Single mutations in a minibinder against a Microvirga extensin family protein

The target is an extensin family protein from Microvirga, possibly a single domain of it, with the sequence: MCLTALKAAGFDIETAEQPPSSDDRCRIEAPVRLRAVPVPSRQGSSVRLTDEPILACRFADQLGHWMGDLVAPLVAGIKDTELKAVRTGPGFECRNRNGATTGKLSSHAEGLAIDISGFEFANGVTLRVRPDAGAAPDPALAALRTAACGWFTTILGPGSDEAHGDHLHVDIERHGSSDRYRICQ

The starting minibinder has the sequence: NKELKKALKKLLKEYKEELKKIPPQSVKAIIEALKYAKSPKELKERFKRVLKRFLKIYKNEKFYKKR

Structure prediction before any mutation:
Amino acid sequence: MCLTALKAAGFDIETAEQPPSSDDRCRIEAPVRLRAVPVPSRQGSSVRLTDEPILACRFADQLGHWMGDLVAPLVAGIKDTELKAVRTGPGFECRNRNGATTGKLSSHAEGLAIDISGFEFANGVTLRVRPDAGAAPDPALAALRTAACGWFTTILGPGSDEAHGDHLHVDIERHGSSDRYRICQ
Amino acid sequence: NKELKKALKKLLKEYKEELKKIPPQSVKAIIEALKYAKSPKELKERFKRVLKRFLKIYKNEKFYKKR
Repeated sequence: MCLTALKAAGFDIETAEQPPSSDDRCRIEAPVRLRAVPVPSRQGSSVRLTDEPILACRFADQLGHWMGDLVAPLVAGIKDTELKAVRTGPGFECRNRNGATTGKLSSHAEGLAIDISGFEFANGVTLRVRPDAGAAPDPALAALRTAACGWFTTILGPGSDEAHGDHLHVDIERHGSSDRYRICQ
Repeated sequence: NKELKKALKKLLKEYKEELKKIPPQSVKAIIEALKYAKSPKELKERFKRVLKRFLKIYKNEKFYKKR
């Protein structure tokens, strides 16, 4: 039902095979490949995800609507140009958190997380998440990080720790016993 | 922009009961998402769309209910 609803909503999305893994914990519920999402506030517009990530369908739903309903119109307003693509990582990655060799599994290992490194606009400008040395923070990035809080359960990025200096990480991992708890850094 | 602030204030009053169903952090996210709307019509359309998504995210929250 998730995939059918997203296709009907105009997502460029398809079923994906479960990625191979040597760790039984690295399994994705209803795996999908997400290629692009519509921007409902601008008829005919879509936003491409550059790595065409493999995700759990329920995360693709939440991520894609965030990109189309919130991100695209917000940055289009700030930059006075259309958002054409979001530079993402691959989504699924079978690994522990922060490169550890033992311990808790990364949310990427269940397809519940994505890393975002930049934004590509119709006028050819690219906005990178990594801060330029000595530059003031871009107001579009600040607005996006504020707007992501409450949409996702975890938001990390430059300034959170050294592992997140060049990208935003968002996920829907549950923190404790509630879907309402949020980590926004 | 005074016109947009007035439109937002009106929407916050109109949807007061729906906004009570989501955490204050999510209300802040809606307001932030709308700062750059270019007209009251656009602001209203985006407000309703984003609020509907937040209501879906927090629908049937049962994790903190006591037994």

All structures and binding outcomes described here are computational predictions, and none has been measured experimentally.

Mutating binder Glu32 to Ile gives a design that ranks higher than the start. In the second helix, glutamate only grazes target Leu74, Ala143 and Thr146, whereas isoleucine settles against Thr146. This largely nonpolar patch probably suits a branched hydrocarbon better than a charged group that prefers water. Although binder Tyr64 loses contact with target Ser178, the design becomes the incumbent, the base for further mutation.

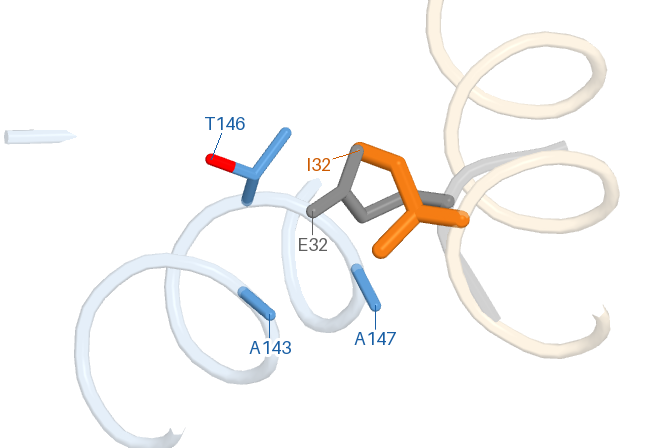
Glu32 to Ile, with the old side chain in gray, the new one in orange, and target Ala143, Thr146 and Ala147 in blue. Dashes in these pictures mark polar contacts in a single prediction; the discussion ignores those that don't recur across predictions.

Changing Lys65 to Tyr leaves the ranking about the same. Neither side chain, in the binder's fourth helix, makes a lasting contact with the target, and the incumbent keeps its lysine.

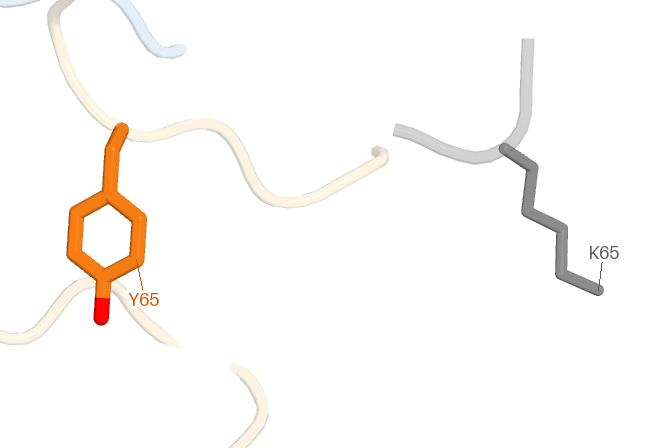
Lys65 to Tyr, with the old binder overlaid on the new pose and no target residue close enough to draw.

With Arg67 to Asn, the design scores level with the incumbent. The binder's terminal arginine brushes target Ser177, while asparagine lies against target Asp179 and hydrogen bonds to it. A bond at a flexible chain end may be worth little, and the mutation is not kept.

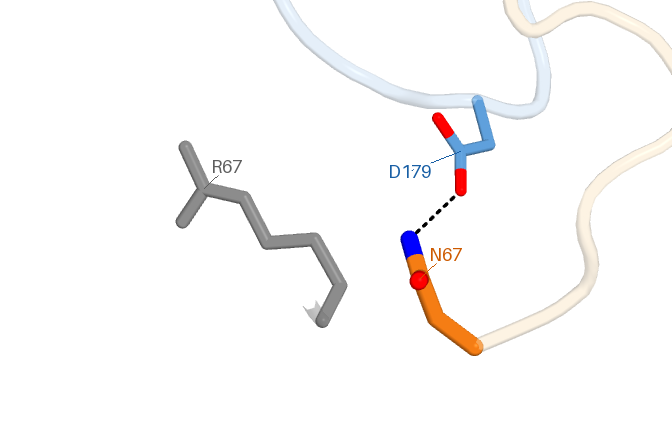
Arg67 to Asn beside target Asp179, with the old binder overlaid on the new pose.

Replacing Arg46 with Trp, in the third helix, makes predicted affinity fall. Arginine rests on target Ser41 and Pro73; tryptophan keeps Pro73 and hydrogen bonds to the backbone of target Asp69. However, binder Arg49 loses its salt bridge to Asp69, and binder Gln25 leaves target Cys149. The rigid ring seems to disturb more than it adds, so Arg46 stays.

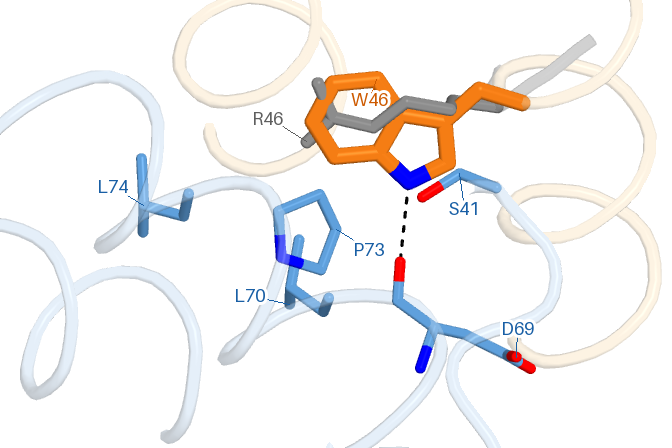
Arg46 to Trp among target Ser41, Asp69, Leu70, Pro73 and Leu74.

The mutation Lys5 to Glu makes no appreciable difference to the calculation. This first-helix position does not engage the target with either charge, and the incumbent stands.

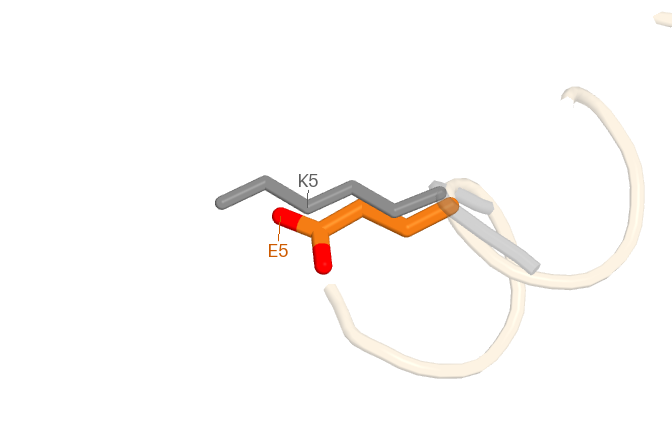
Lys5 to Glu, with no target residue near enough to show.

Tyr36 to Asn scores below the incumbent. From a binder loop, tyrosine covers target Leu74, Gly77 and Ile78, whereas asparagine meets Ala76 and Gly77. Losing cover over the leucine and isoleucine is the likely cost. New contacts from binder Phe54 to target Leu70 and from binder Tyr64 to target Arg180 do not make up for it, and the design is dropped.

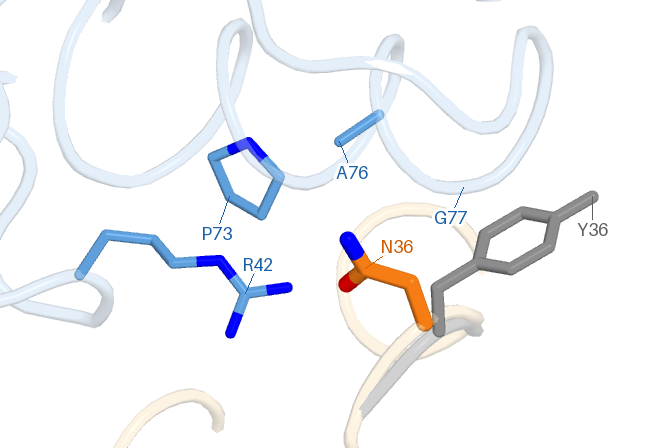
Tyr36 to Asn near target Arg42, Pro73, Ala76 and Gly77, with the old binder overlaid on the new pose.

Tyr36 to Ile also ranks lower and is discarded. Isoleucine sits on target Pro73 and Gly77, again giving up Leu74 and Ile78, and binder Arg46 loses its hold on target Ser41 and Pro73. Since both a polar and a nonpolar replacement are disfavored, the site appears to need the reach and breadth of the tyrosine ring.

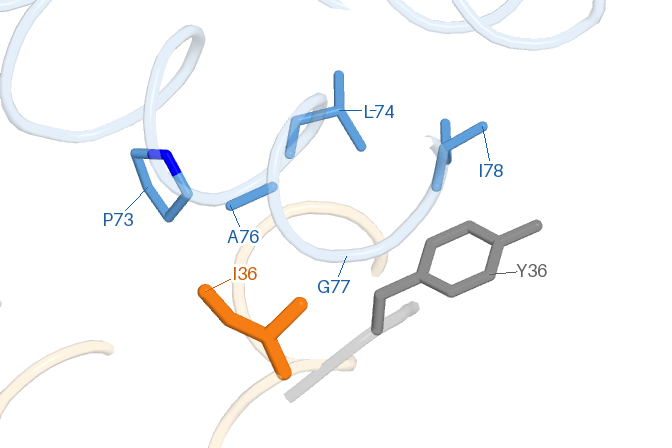
Tyr36 to Ile with target Pro73, Leu74, Ala76, Gly77 and Ile78.

In the third helix, Phe54 to Leu is favored by the calculation. Phenylalanine contacts target Gly150 and Trp151, while leucine keeps only Trp151. Binder Ser26 now lies against Gly150 and hydrogen bonds to its backbone, and binder Ile32 reaches target Ala147, suggesting that the smaller side chain lets the second helix seat more closely. A like-charge approach between binder Lys38 and target Arg42 also disappears. Binder Arg46 loses target Ser41 and binder Arg49 its salt bridge to target Asp69, but Leu54 joins Ile32 in the incumbent.

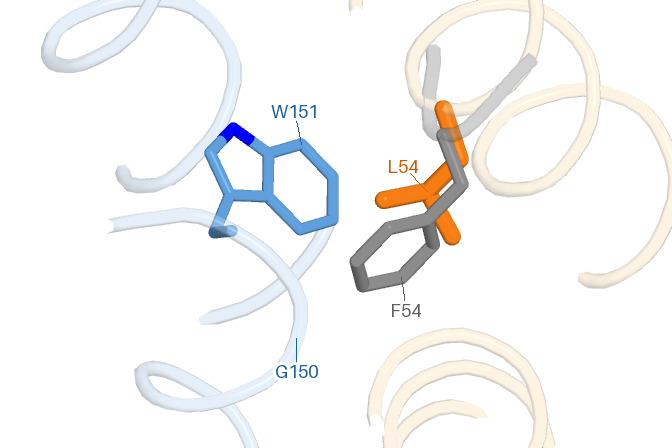
Phe54 to Leu next to target Gly150 and Trp151.

When Val50 is mutated to Asn, a turn earlier in the same helix, predicted affinity rises. Valine leans on target Trp151, whereas asparagine only skims target Asp69, Leu70 and Trp151. Binder Arg46 regains target Ser41, and binder Ile32 loses target Ala143. These contacts do not clearly explain the gain. Asn50 is carried forward.

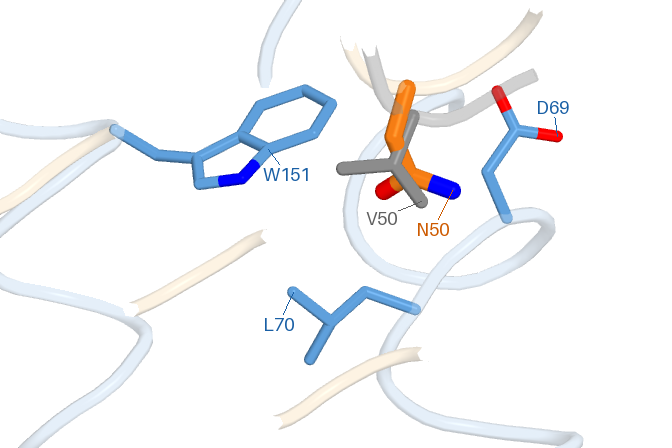
Val50 to Asn with target Asp69, Leu70 and Trp151.

Lys65 to Tyr, made on this new incumbent, again ranks about level. The ring now rests against target Arg174, which lysine scarcely reaches, but this contact apparently adds little and the mutation is set aside.

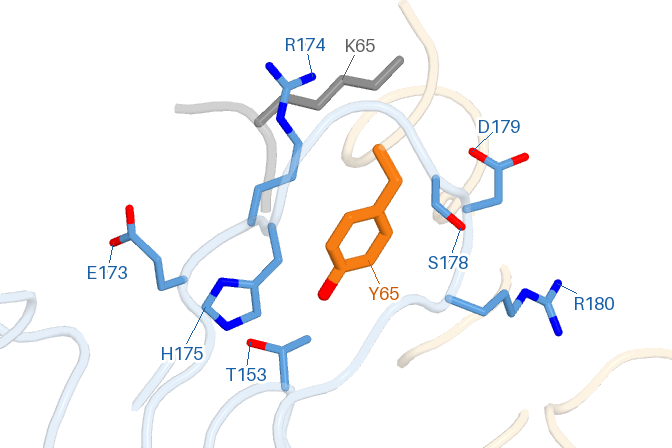
Lys65 to Tyr near target Arg174, His175, Ser178 and Asp179, with the old binder overlaid on the new pose.

Changing Pro23 to Ser leaves predicted affinity essentially unchanged. The loop proline lies against target Arg180, while serine makes only a glancing contact with target Arg182. The backbone hydrogen bonds linking binder Lys21 to target Arg180 and binder Tyr58 to target Gly150 are lost, as is the contact of binder Gln25 with Arg182. The contacts do not show why these losses are tolerated. Pro23 remains.

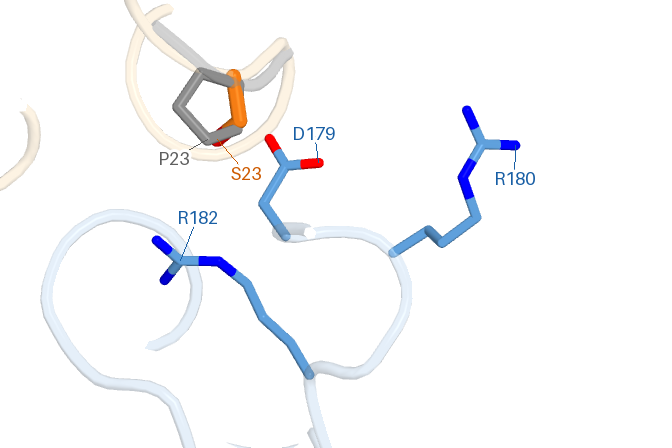
Pro23 to Ser beside target Asp179, Arg180 and Arg182.

The Ala29 to Met design scores far below the incumbent and is rejected. Alanine, in the second helix, fits against target Ala147, and methionine extends to Gly150 as well. Binder Ser26 loses its hydrogen bond to Gly150, and binder Gln25 parts from target Cys149 and Arg182. The long side chain probably wedges this end of the helix away from the target. Salt bridges gained from binder Arg49 and Arg53 to target Asp69 and Asp61, respectively, do not compensate.

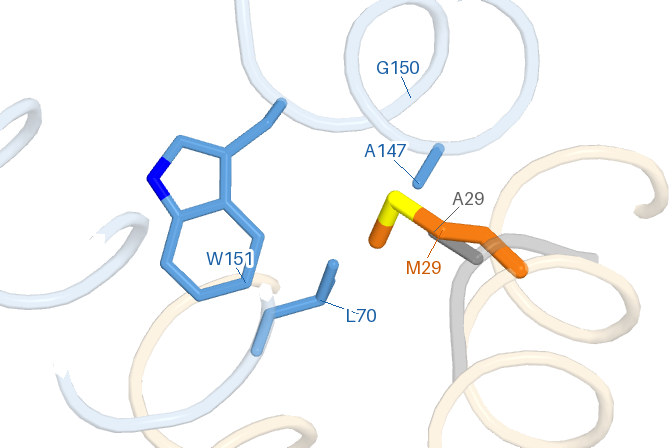
Ala29 to Met among target Leu70, Ala147, Gly150 and Trp151.

Lys62 to Arg is neither favored nor disfavored. The exchange preserves the charge at a fourth-helix position where neither residue holds on to the target, and it is not adopted.

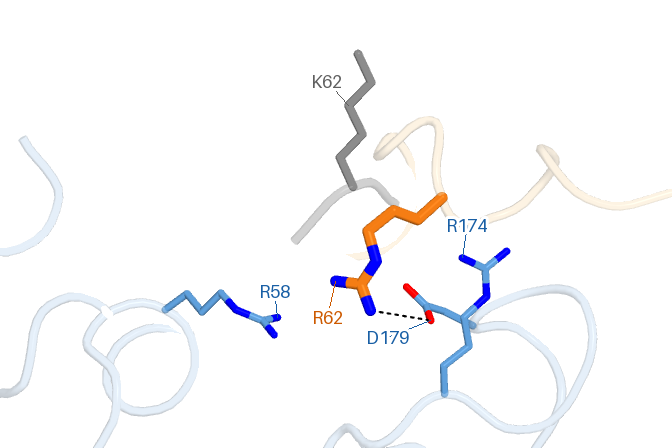
Lys62 to Arg with target Arg58, Arg174 and Asp179, the old binder being overlaid on the new pose.

Shortening Arg53 to Ala yields a design on a par with the incumbent. From the third helix, arginine hydrogen bonds to target His65, lies along His65 and Trp151, and forms a salt bridge with target Asp69. Alanine retains only the Trp151 contact. The polar interactions may barely repay the cost of shedding water and ordering a long side chain. The incumbent keeps Arg53.

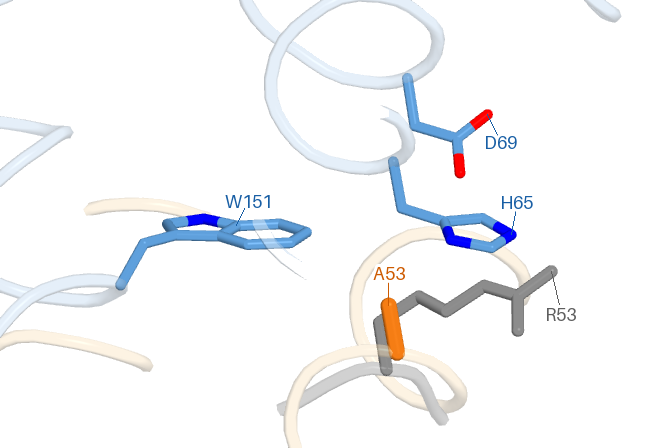
Arg53 to Ala with target His65, Asp69 and Trp151.

Ala33 to Gly is disfavored by the calculation. The alanine methyl group in the second helix presses on target Leu70, which glycine hardly meets. Binder Ile32 loses target Ala147, Tyr58 its hydrogen bond to target Gly150, and Arg53 its salt bridge to target Asp69, although binder Arg49 takes up that bridge and Asn50 gains contact with target Trp151. Glycine plausibly leaves a gap and loosens the helix, so Ala33 is retained.

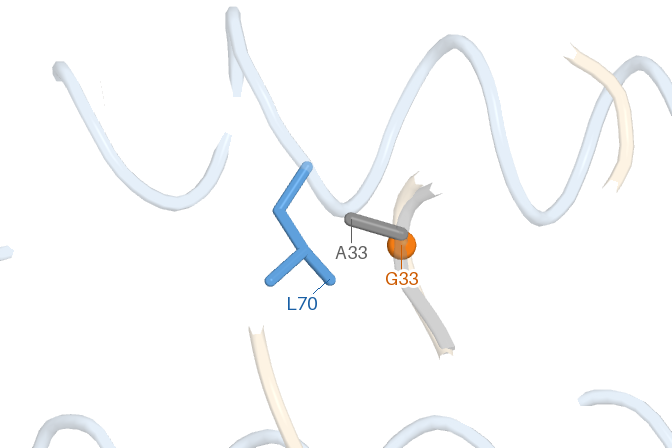
Ala33 to Gly opposite target Leu70.

Mutating Ser26 to Gly has no clear effect on rank. Glycine gives up the serine's hydrogen bond and close fit with target Gly150. Binder Ile32 regains target Ala143, while binder Pro23 and Arg46 lose target Arg180 and Ser41, respectively. The serine's bond thus seems dispensable, and is unlikely by itself to explain the earlier gain from Leu54. The incumbent is unchanged.

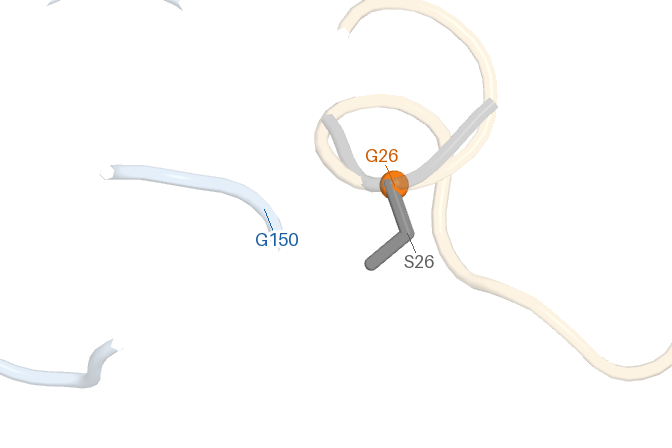
Ser26 to Gly beside target Gly150.

The best design combines Glu32 to Ile, Phe54 to Leu and Val50 to Asn. It ranks far higher than the start, and its interface is predicted with confidence. Its sequence is: NKELKKALKKLLKEYKEELKKIPPQSVKAIIIALKYAKSPKELKERFKRNLKRLLKIYKNEKFYKKR

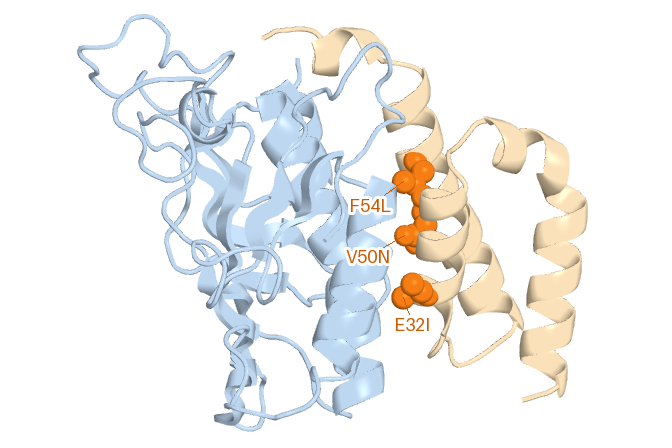
The final complex, with the target in pale blue, the binder in pale orange and the side chains that differ from the start as orange spheres.

Against this target, the predictions favor a close, mostly nonpolar fit over target Leu70, Leu74 and Ile78 and the stretch from Thr146 to Trp151. On the binder, that means alanine at positions 29 and 33, a branched hydrophobic residue such as isoleucine at 32, and the broad ring of tyrosine at 36. Near target Trp151, leucine is preferred to phenylalanine at binder position 54, and asparagine to valine at 50, the latter for unclear reasons. Arginine is preferred to tryptophan at binder position 46, beside target Ser41 and Pro73.

The calculation most strongly disfavors added bulk at binder position 29, and it also penalizes removing the methyl group at 33 or shortening the side chain at 36. It is largely indifferent to the polar contacts of binder Ser26 and Arg53, and to the mutations tried at positions 5, 23, 62, 65 and 67. Matching side-chain size to the target's nonpolar surface therefore appears to matter more to predicted affinity than adding hydrogen bonds or salt bridges.